# Fitting a nanobody to a DUF1398 domain-containing protein

A surface that mixes charged and oily groups poses a chemical problem. Covering its hydrophobic side chains is favorable, but stripping water from its polar groups costs energy unless the binder supplies new partners. The site considered here, on a DUF1398 domain-containing protein from Actinomycetota, is such a mixture, and the binder is a nanobody (VHH).

Target sequence: MSSAIENLQAAHERAAQLRPRAHGFPLVAEVLRQAGVNRYHHSIPSGTTLYLTDAGAVVMQADPVVSGMTDVAPWNRDALIAAIRTDQAGDTSYSQFTRSCWEAGVVNYDVDLSGRTCTYAGAGGEQYVESYPQVEVDQR

Starting nanobody: QVQLVESGGGLVQPRGSLRLSCAASGFTDDYILVSWYRQAPGKEREMVSTIFSGNGRTNYSDSVKGRFTISRDNAKNTVYLHMNSLKPEDTAVYYCNAIFPLRDPWGQGTQVTVSS

All structures and changes in binding described here are computed, not measured. Residues are numbered sequentially along each chain, without an antibody numbering scheme.

In the starting model, the nanobody's CDR2 loop meets the target helix bearing Gln9, His12 and Glu13. CDR1 reaches target His12, Met60, Asp63 and Ser95, while CDR3 lies among aromatic residues, including target Phe25, Tyr94 and Tyr109. Each round alters the nanobody and compares the result with the best design so far.

## Round 1: Ile32→Phe + Leu33→Thr

This CDR1 pair ranks far worse and is dropped. Originally, both side chains lie against target His12, and Ile32 also reaches target Met60. The variant cannot be placed reliably on the target. Enlarging one side chain while making its neighbor smaller and more polar may spoil the fit, but their effects cannot be separated.

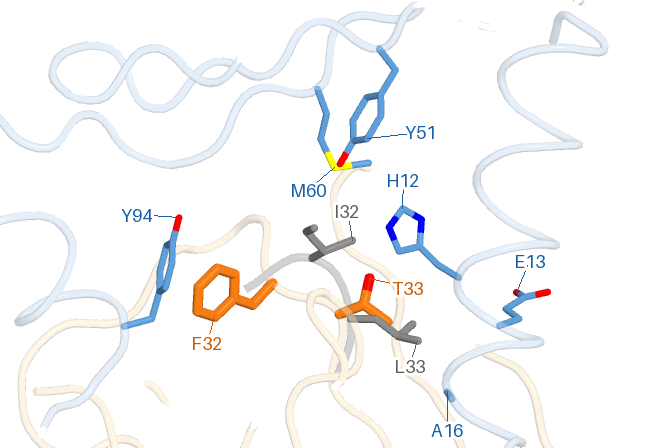
Ile32→Phe + Leu33→Thr laid onto the earlier pose near target His12 and Met60, with old side chains gray, new ones orange and target residues blue. The close-ups each come from a single predicted structure, whose polar contacts are dashed; the discussion ignores those that don't recur across predictions.

## Round 2: Phe27→Gln + Asp29→Asn

The variant is predicted to bind better, and both substitutions are kept. In CDR1, Phe27 rested against target Ser95, and Asp29 sat close to the like-charged target Asp63. Their replacements only graze those residues. Relief of charge repulsion is a plausible explanation, although neither substitution is tested alone. Elsewhere, binder Asn59 gains a hydrogen bond to target Glu13.

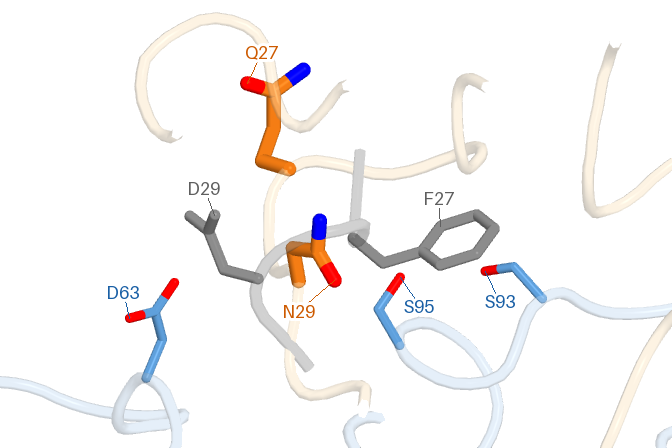
Phe27→Gln + Asp29→Asn beside target Asp63, Ser93 and Ser95.

## Round 3: Asp104→Glu

Lengthening this CDR3 acid is expected to help, so it is carried forward. Asp104 touched target Gly24 and formed a salt bridge with target Arg19. Glu104 gives up the bridge but hydrogen-bonds to the backbone of target Phe25 and fits against Gly24, Phe25 and Val28. The extra methylene probably brings a better-placed partner within reach of the same charge.

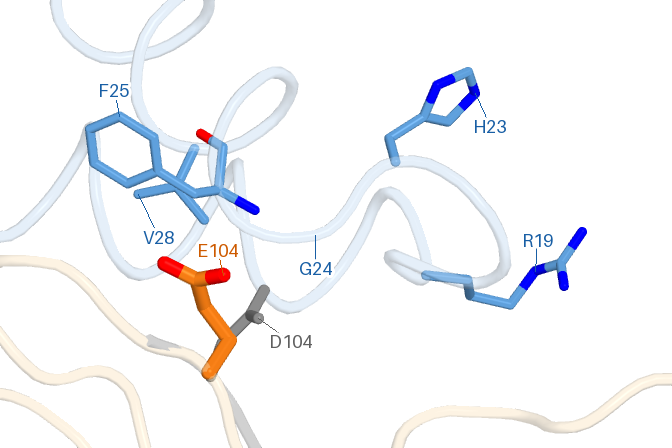
Asp104→Glu with target Arg19, Gly24, Phe25 and Val28.

## Round 4: Ile32→Ala + Ser35→Thr

These CDR1 substitutions rank worse and are set aside. Ala32 loses isoleucine's contacts with target His12 and Met60, while Thr35 sits more closely against target Ala16 than serine did. The pose also shifts: binder Pro101 loses its backbone hydrogen bond to target Tyr40, and binder Leu102 leaves target Tyr109. Either substitution could be behind this disturbance of CDR3.

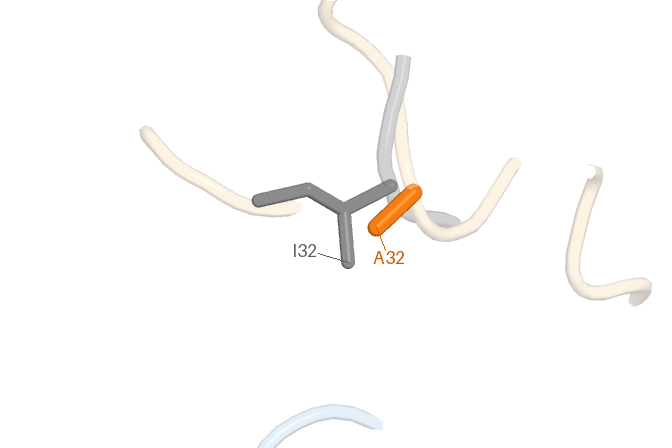
Ile32→Ala with the old binder laid onto the new pose and no target residue close enough to draw.

## Round 5: Arg57→Lys

The ranking is essentially unchanged, and arginine stays. Both CDR2 side chains form a salt bridge with target Glu13, which suggests that either positive group serves here.

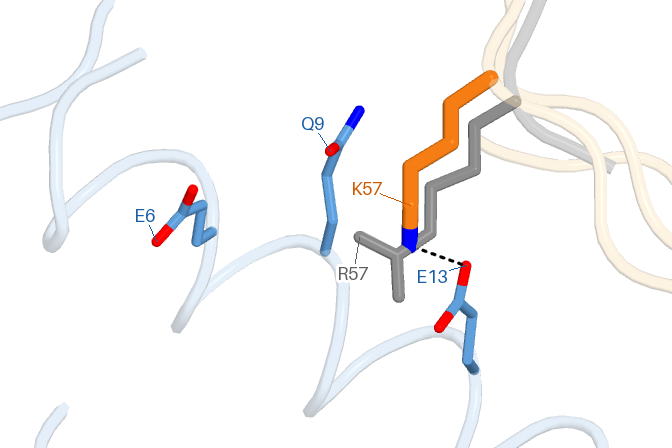
Arg57→Lys near target Glu6, Gln9 and Glu13.

## Round 6: Arg57→Lys + Ile99→Thr

Together these rank better and give a new best design so far. Lys57 keeps the bridge to target Glu13 and touches target Gln9. In CDR3, position 99 trades isoleucine's contact with target His12 for a hydrogen bond to target Arg19. That arginine also gains a hydrogen bond from binder Tyr37 and contact with binder Trp106. Because Lys57 alone made no difference, Thr99 is the likely source of the gain, its hydroxyl offering the arginine a polar partner.

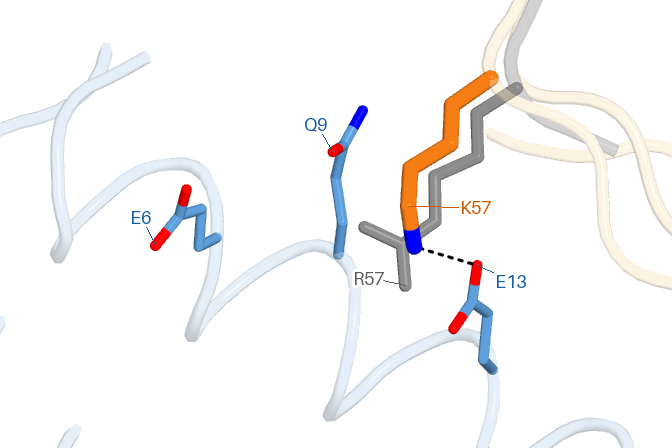
Arg57→Lys, one of the two substitutions, near target Glu6, Gln9 and Glu13.

## Round 7: Asn55→Asp

Predicted binding improves, and Asp55 is retained. This CDR2 position hydrogen-bonds to target Gln9 both before and after. A carboxylate may accept that bond more strongly than an amide, but the contacts alone do not explain the gain.

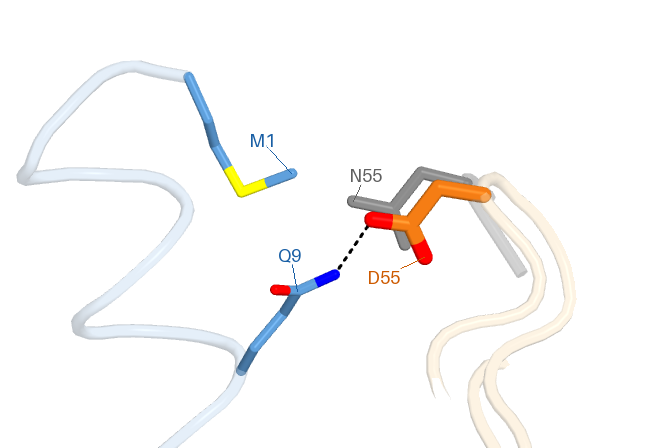
Asn55→Asp with target Met1 and Gln9.

## Round 8: Phe52→His

Histidine ranks about level with phenylalanine and is not adopted. Phe52, in CDR2, spans target Gln9, His12 and Glu13, whereas the smaller, more polar ring keeps only Gln9. Broad coverage of the helix by this side chain appears to be dispensable.

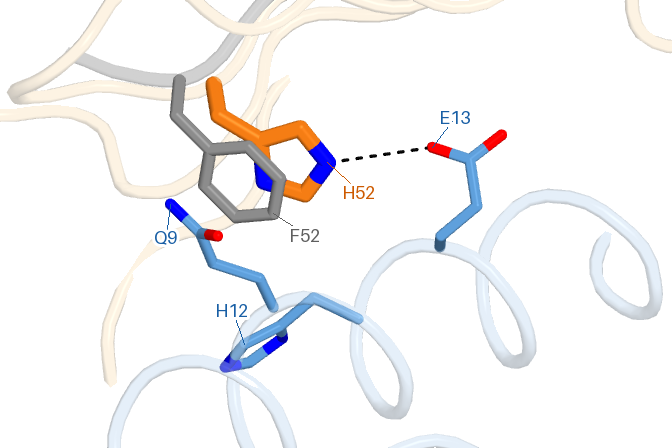
Phe52→His against target Gln9, His12 and Glu13.

## Round 9: Ile32→Trp + Leu33→Trp

The double tryptophan variant ranks far worse and is discarded. The aliphatic CDR1 pair lay against target His12, with Ile32 also on target Met60, but the variant has no dependable modelled position. Two large rings may exceed the available space, though neither can be blamed individually.

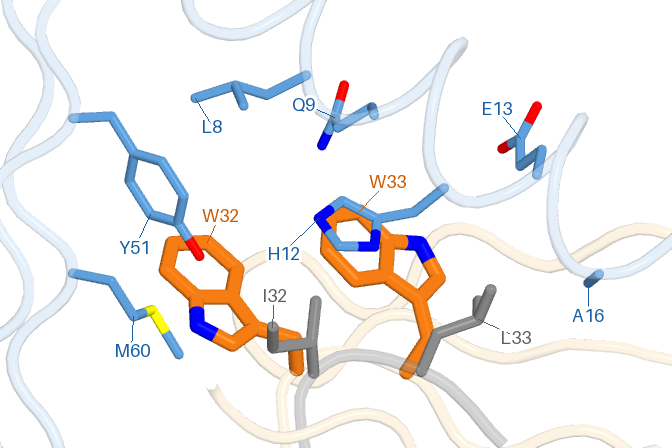
Ile32→Trp + Leu33→Trp near target His12, Ala16, Tyr51 and Met60.

## Round 10: Leu102→Gly + Glu104→Asp

This CDR3 pair is expected to hurt greatly, and neither substitution is kept. Leu102 nestled among target Phe25, Phe97, Tyr109 and Cys118, while Glu104 bonded to the Phe25 backbone. The variant yields no trustworthy complex. Glycine would leave the hydrophobic pocket empty, and aspartate already ranked below glutamate in round 3, so both may contribute.

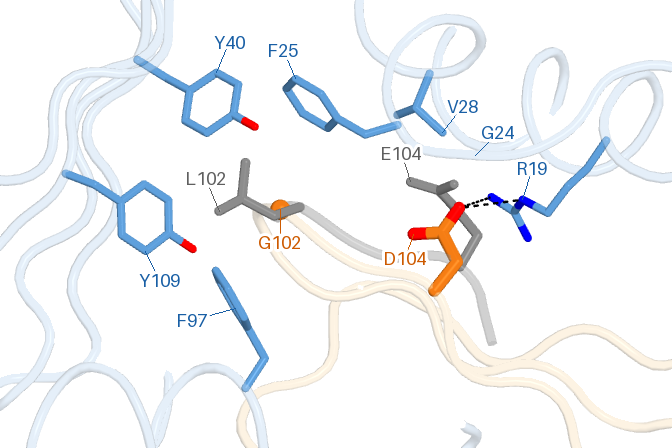
Leu102→Gly + Glu104→Asp among target Arg19, Phe25, Val28, Phe97 and Tyr109.

## Round 11: Glu104→Ala

Alanine ranks far worse, so glutamate remains. The hydrogen bond to the target Phe25 backbone and the contact with target Val28 disappear, leaving Ala104 touching target Arg19. Taken with the aspartate result, this suggests that the position needs both reach and a hydrogen-bond acceptor.

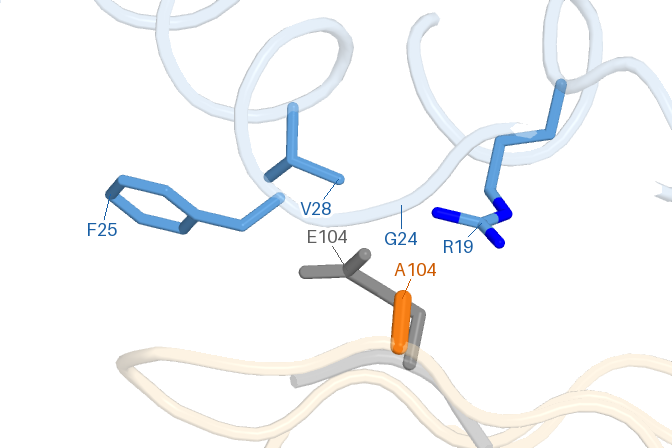
Glu104→Ala with target Arg19, Gly24, Phe25 and Val28.

## Round 12: Asp55→Pro + Asn59→Trp

Predicted binding hardly moves, and this CDR2 pair is left behind. Pro55 forfeits the hydrogen bond to target Gln9. Trp59 spreads across target Glu13 and Gln17, where asparagine only brushed Glu13, while binder Phe52 loses contact with target His12 and Glu13. Gains and losses may cancel.

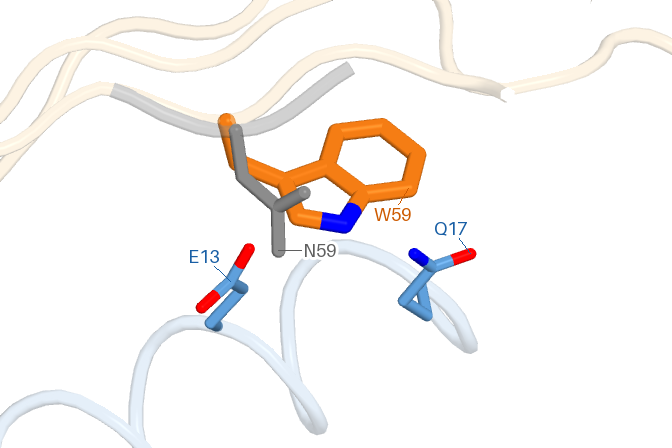
Asn59→Trp, one of the two substitutions, beside target Glu13 and Gln17.

## Round 13: Ser35→Gly

The variant ranks much the same, and serine is retained. Glycine gives up a marginal CDR1 contact with target Ala16. Binder Leu33 also slips away from target His12, and binder Tyr37 loses its packing against Ala16, apparently at little cost.

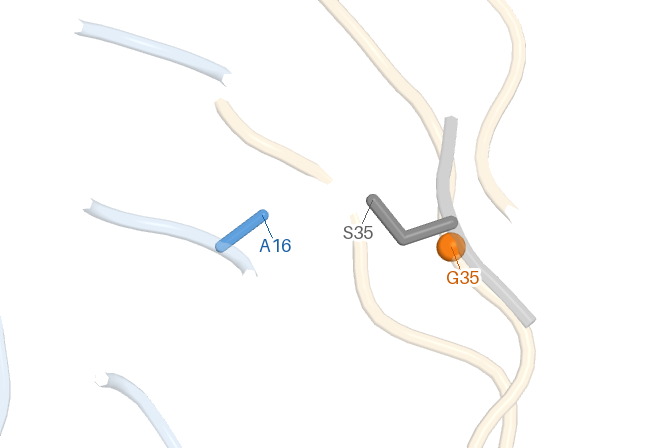
Ser35→Gly opposite target Ala16.

## Round 14: Thr50→Pro

Proline is predicted to bind better and joins the best design so far. Thr50, in CDR2, only skimmed target Glu13 and Ala16. Pro50 sits against Glu13, which binder Phe52 now leaves. Elsewhere, binder Met47 reaches target Ala16, binder Gln27 meets target Asp63, and binder Gln1 forms a backbone hydrogen bond with target Asp91. The rigid ring may seat the nanobody more favorably, although those three contacts also appeared in round 12 without a net gain.

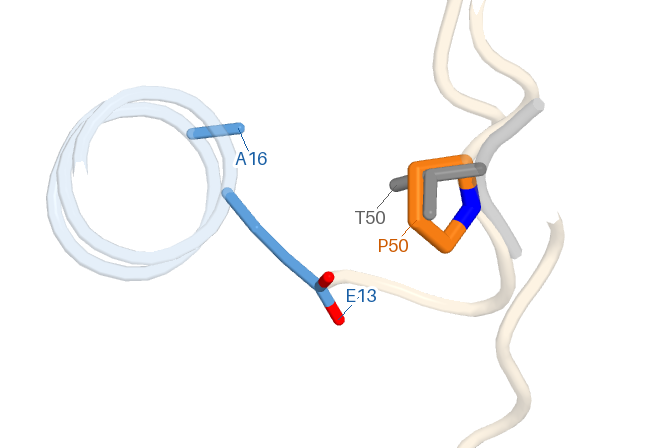
Thr50→Pro beside target Glu13 and Ala16.

## Round 15: Tyr31→Gly

Removing this CDR1 ring ranks far worse, and tyrosine stays. Both residues have only a glancing contact with target Met60, so direct contacts do not explain the drop. Binder Gln1 loses its bond to target Asp91, and binder Asn59 loses its packing against target Glu13. Tyrosine may support the loop's shape, which flexible glycine would loosen.

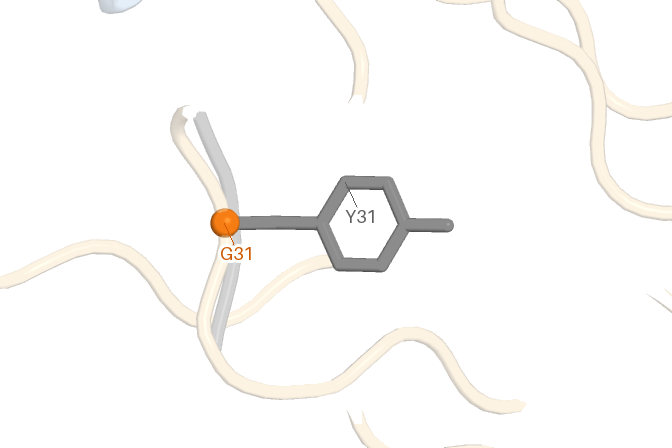
Tyr31→Gly, with no target residue close enough to draw.

## Round 16: Asn29→Phe

A large loss in binding is predicted, and the substitution is rejected. Asn29 lightly touches the target from Met60 through Asp63, while Phe29 finds no lasting partner. Binder Gln1 and Gln3 lose hydrogen bonds to the backbones of target Asp91 and Tyr94, and binder Gln27 moves from target Asp63 to Ser95. A bulky ring seems to unsettle this edge of the interface.

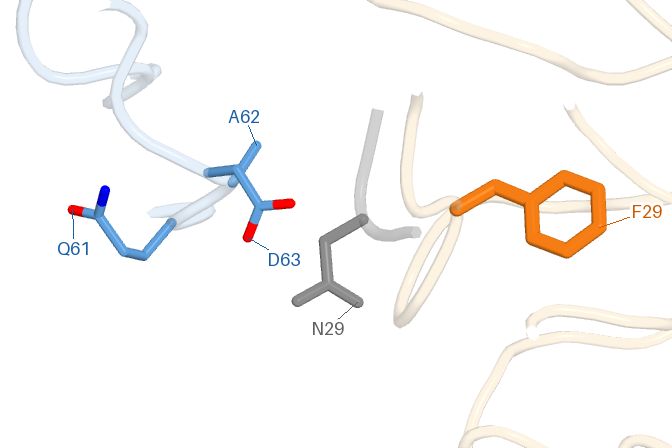
Asn29→Phe near target Gln61, Ala62 and Asp63.

## Round 17: Asp30→Gln + Leu33→Thr

This CDR1 combination ranks far worse and goes no further. Position 30 exchanges a faint contact with target Ser95 for a closer one with target Ala62. Leu33 grazed target His12 and Ala16, whereas Thr33 grazes only His12. Binder Asn29 gains a backbone hydrogen bond to target Asp63 as binder Gln27 leaves it. These changes do not account for so large a drop. Thr33 also appeared in round 1, but is never tested alone.

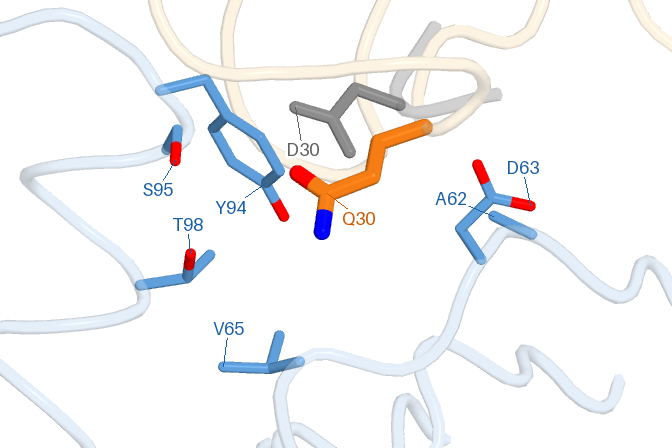
Asp30→Gln, one of the two substitutions, near target Ala62, Asp63, Tyr94 and Ser95.

## Round 18: Phe100→Met

Methionine is expected to hurt, so phenylalanine is kept. Both CDR3 side chains lie against target Tyr94. Binder Gln3 gains contact with that tyrosine, while binder Gln1 loses its backbone bond to target Asp91. A flat, rigid ring may suit an aromatic neighbor better than a flexible chain does.

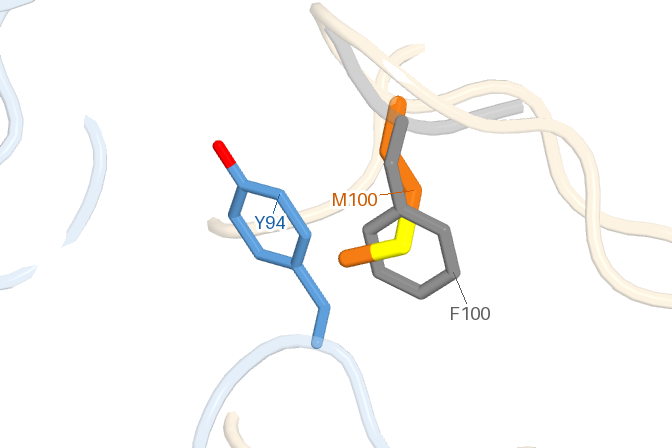
Phe100→Met against target Tyr94.

## The resulting design

The best design overall comes from round 14 and carries Phe27→Gln + Asp29→Asn + Thr50→Pro + Asn55→Asp + Arg57→Lys + Ile99→Thr + Asp104→Glu. It ranks far better than the starting nanobody, and its interface is predicted with confidence.

Final sequence: QVQLVESGGGLVQPRGSLRLSCAASGQTNDYILVSWYRQAPGKEREMVSPIFSGDGKTNYSDSVKGRFTISRDNAKNTVYLHMNSLKPEDTAVYYCNATFPLREPWGQGTQVTVSS

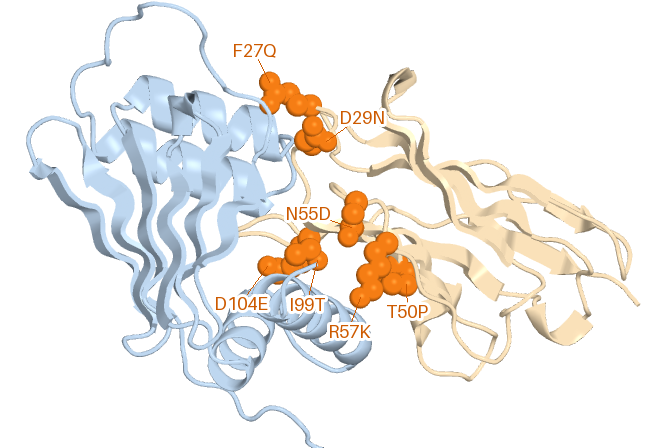
The whole final complex, with the target pale blue, the binder pale orange and side chains that differ from the start shown as orange spheres.

## What this target wants from a binder

The predictions favor a CDR3 with a hydrophobic center and well-placed polar groups around it. Binder Leu102 fills the pocket formed by target Phe25, Tyr94, Phe97, Tyr109, Cys118 and Tyr120, and aromatic Phe100 lies against Tyr94. Binder Pro101 hydrogen-bonds through its backbone to target Tyr40, and Arg103 pairs with target Asp87, although neither was varied. Binder position 104 favors glutamate, which reaches the target Phe25 backbone, and position 99 appears to favor a small hydroxyl side chain for target Arg19.

Along the target's Gln9–Glu13 helix, the predictions favor proline at binder position 50 and aspartate over asparagine at 55. They tolerate either arginine or lysine at 57, and phenylalanine or histidine at 52.

CDR1 is less forgiving. The predictions favor keeping Tyr31 and the aliphatic Ile32 and Leu33, although the latter two were changed only in pairs, and placing neutral amides at 27 and 29 near target Asp63. They argue against glycine at 31, a bulky ring or probably a negative charge at 29, and shortening the side chains at 102 and 104.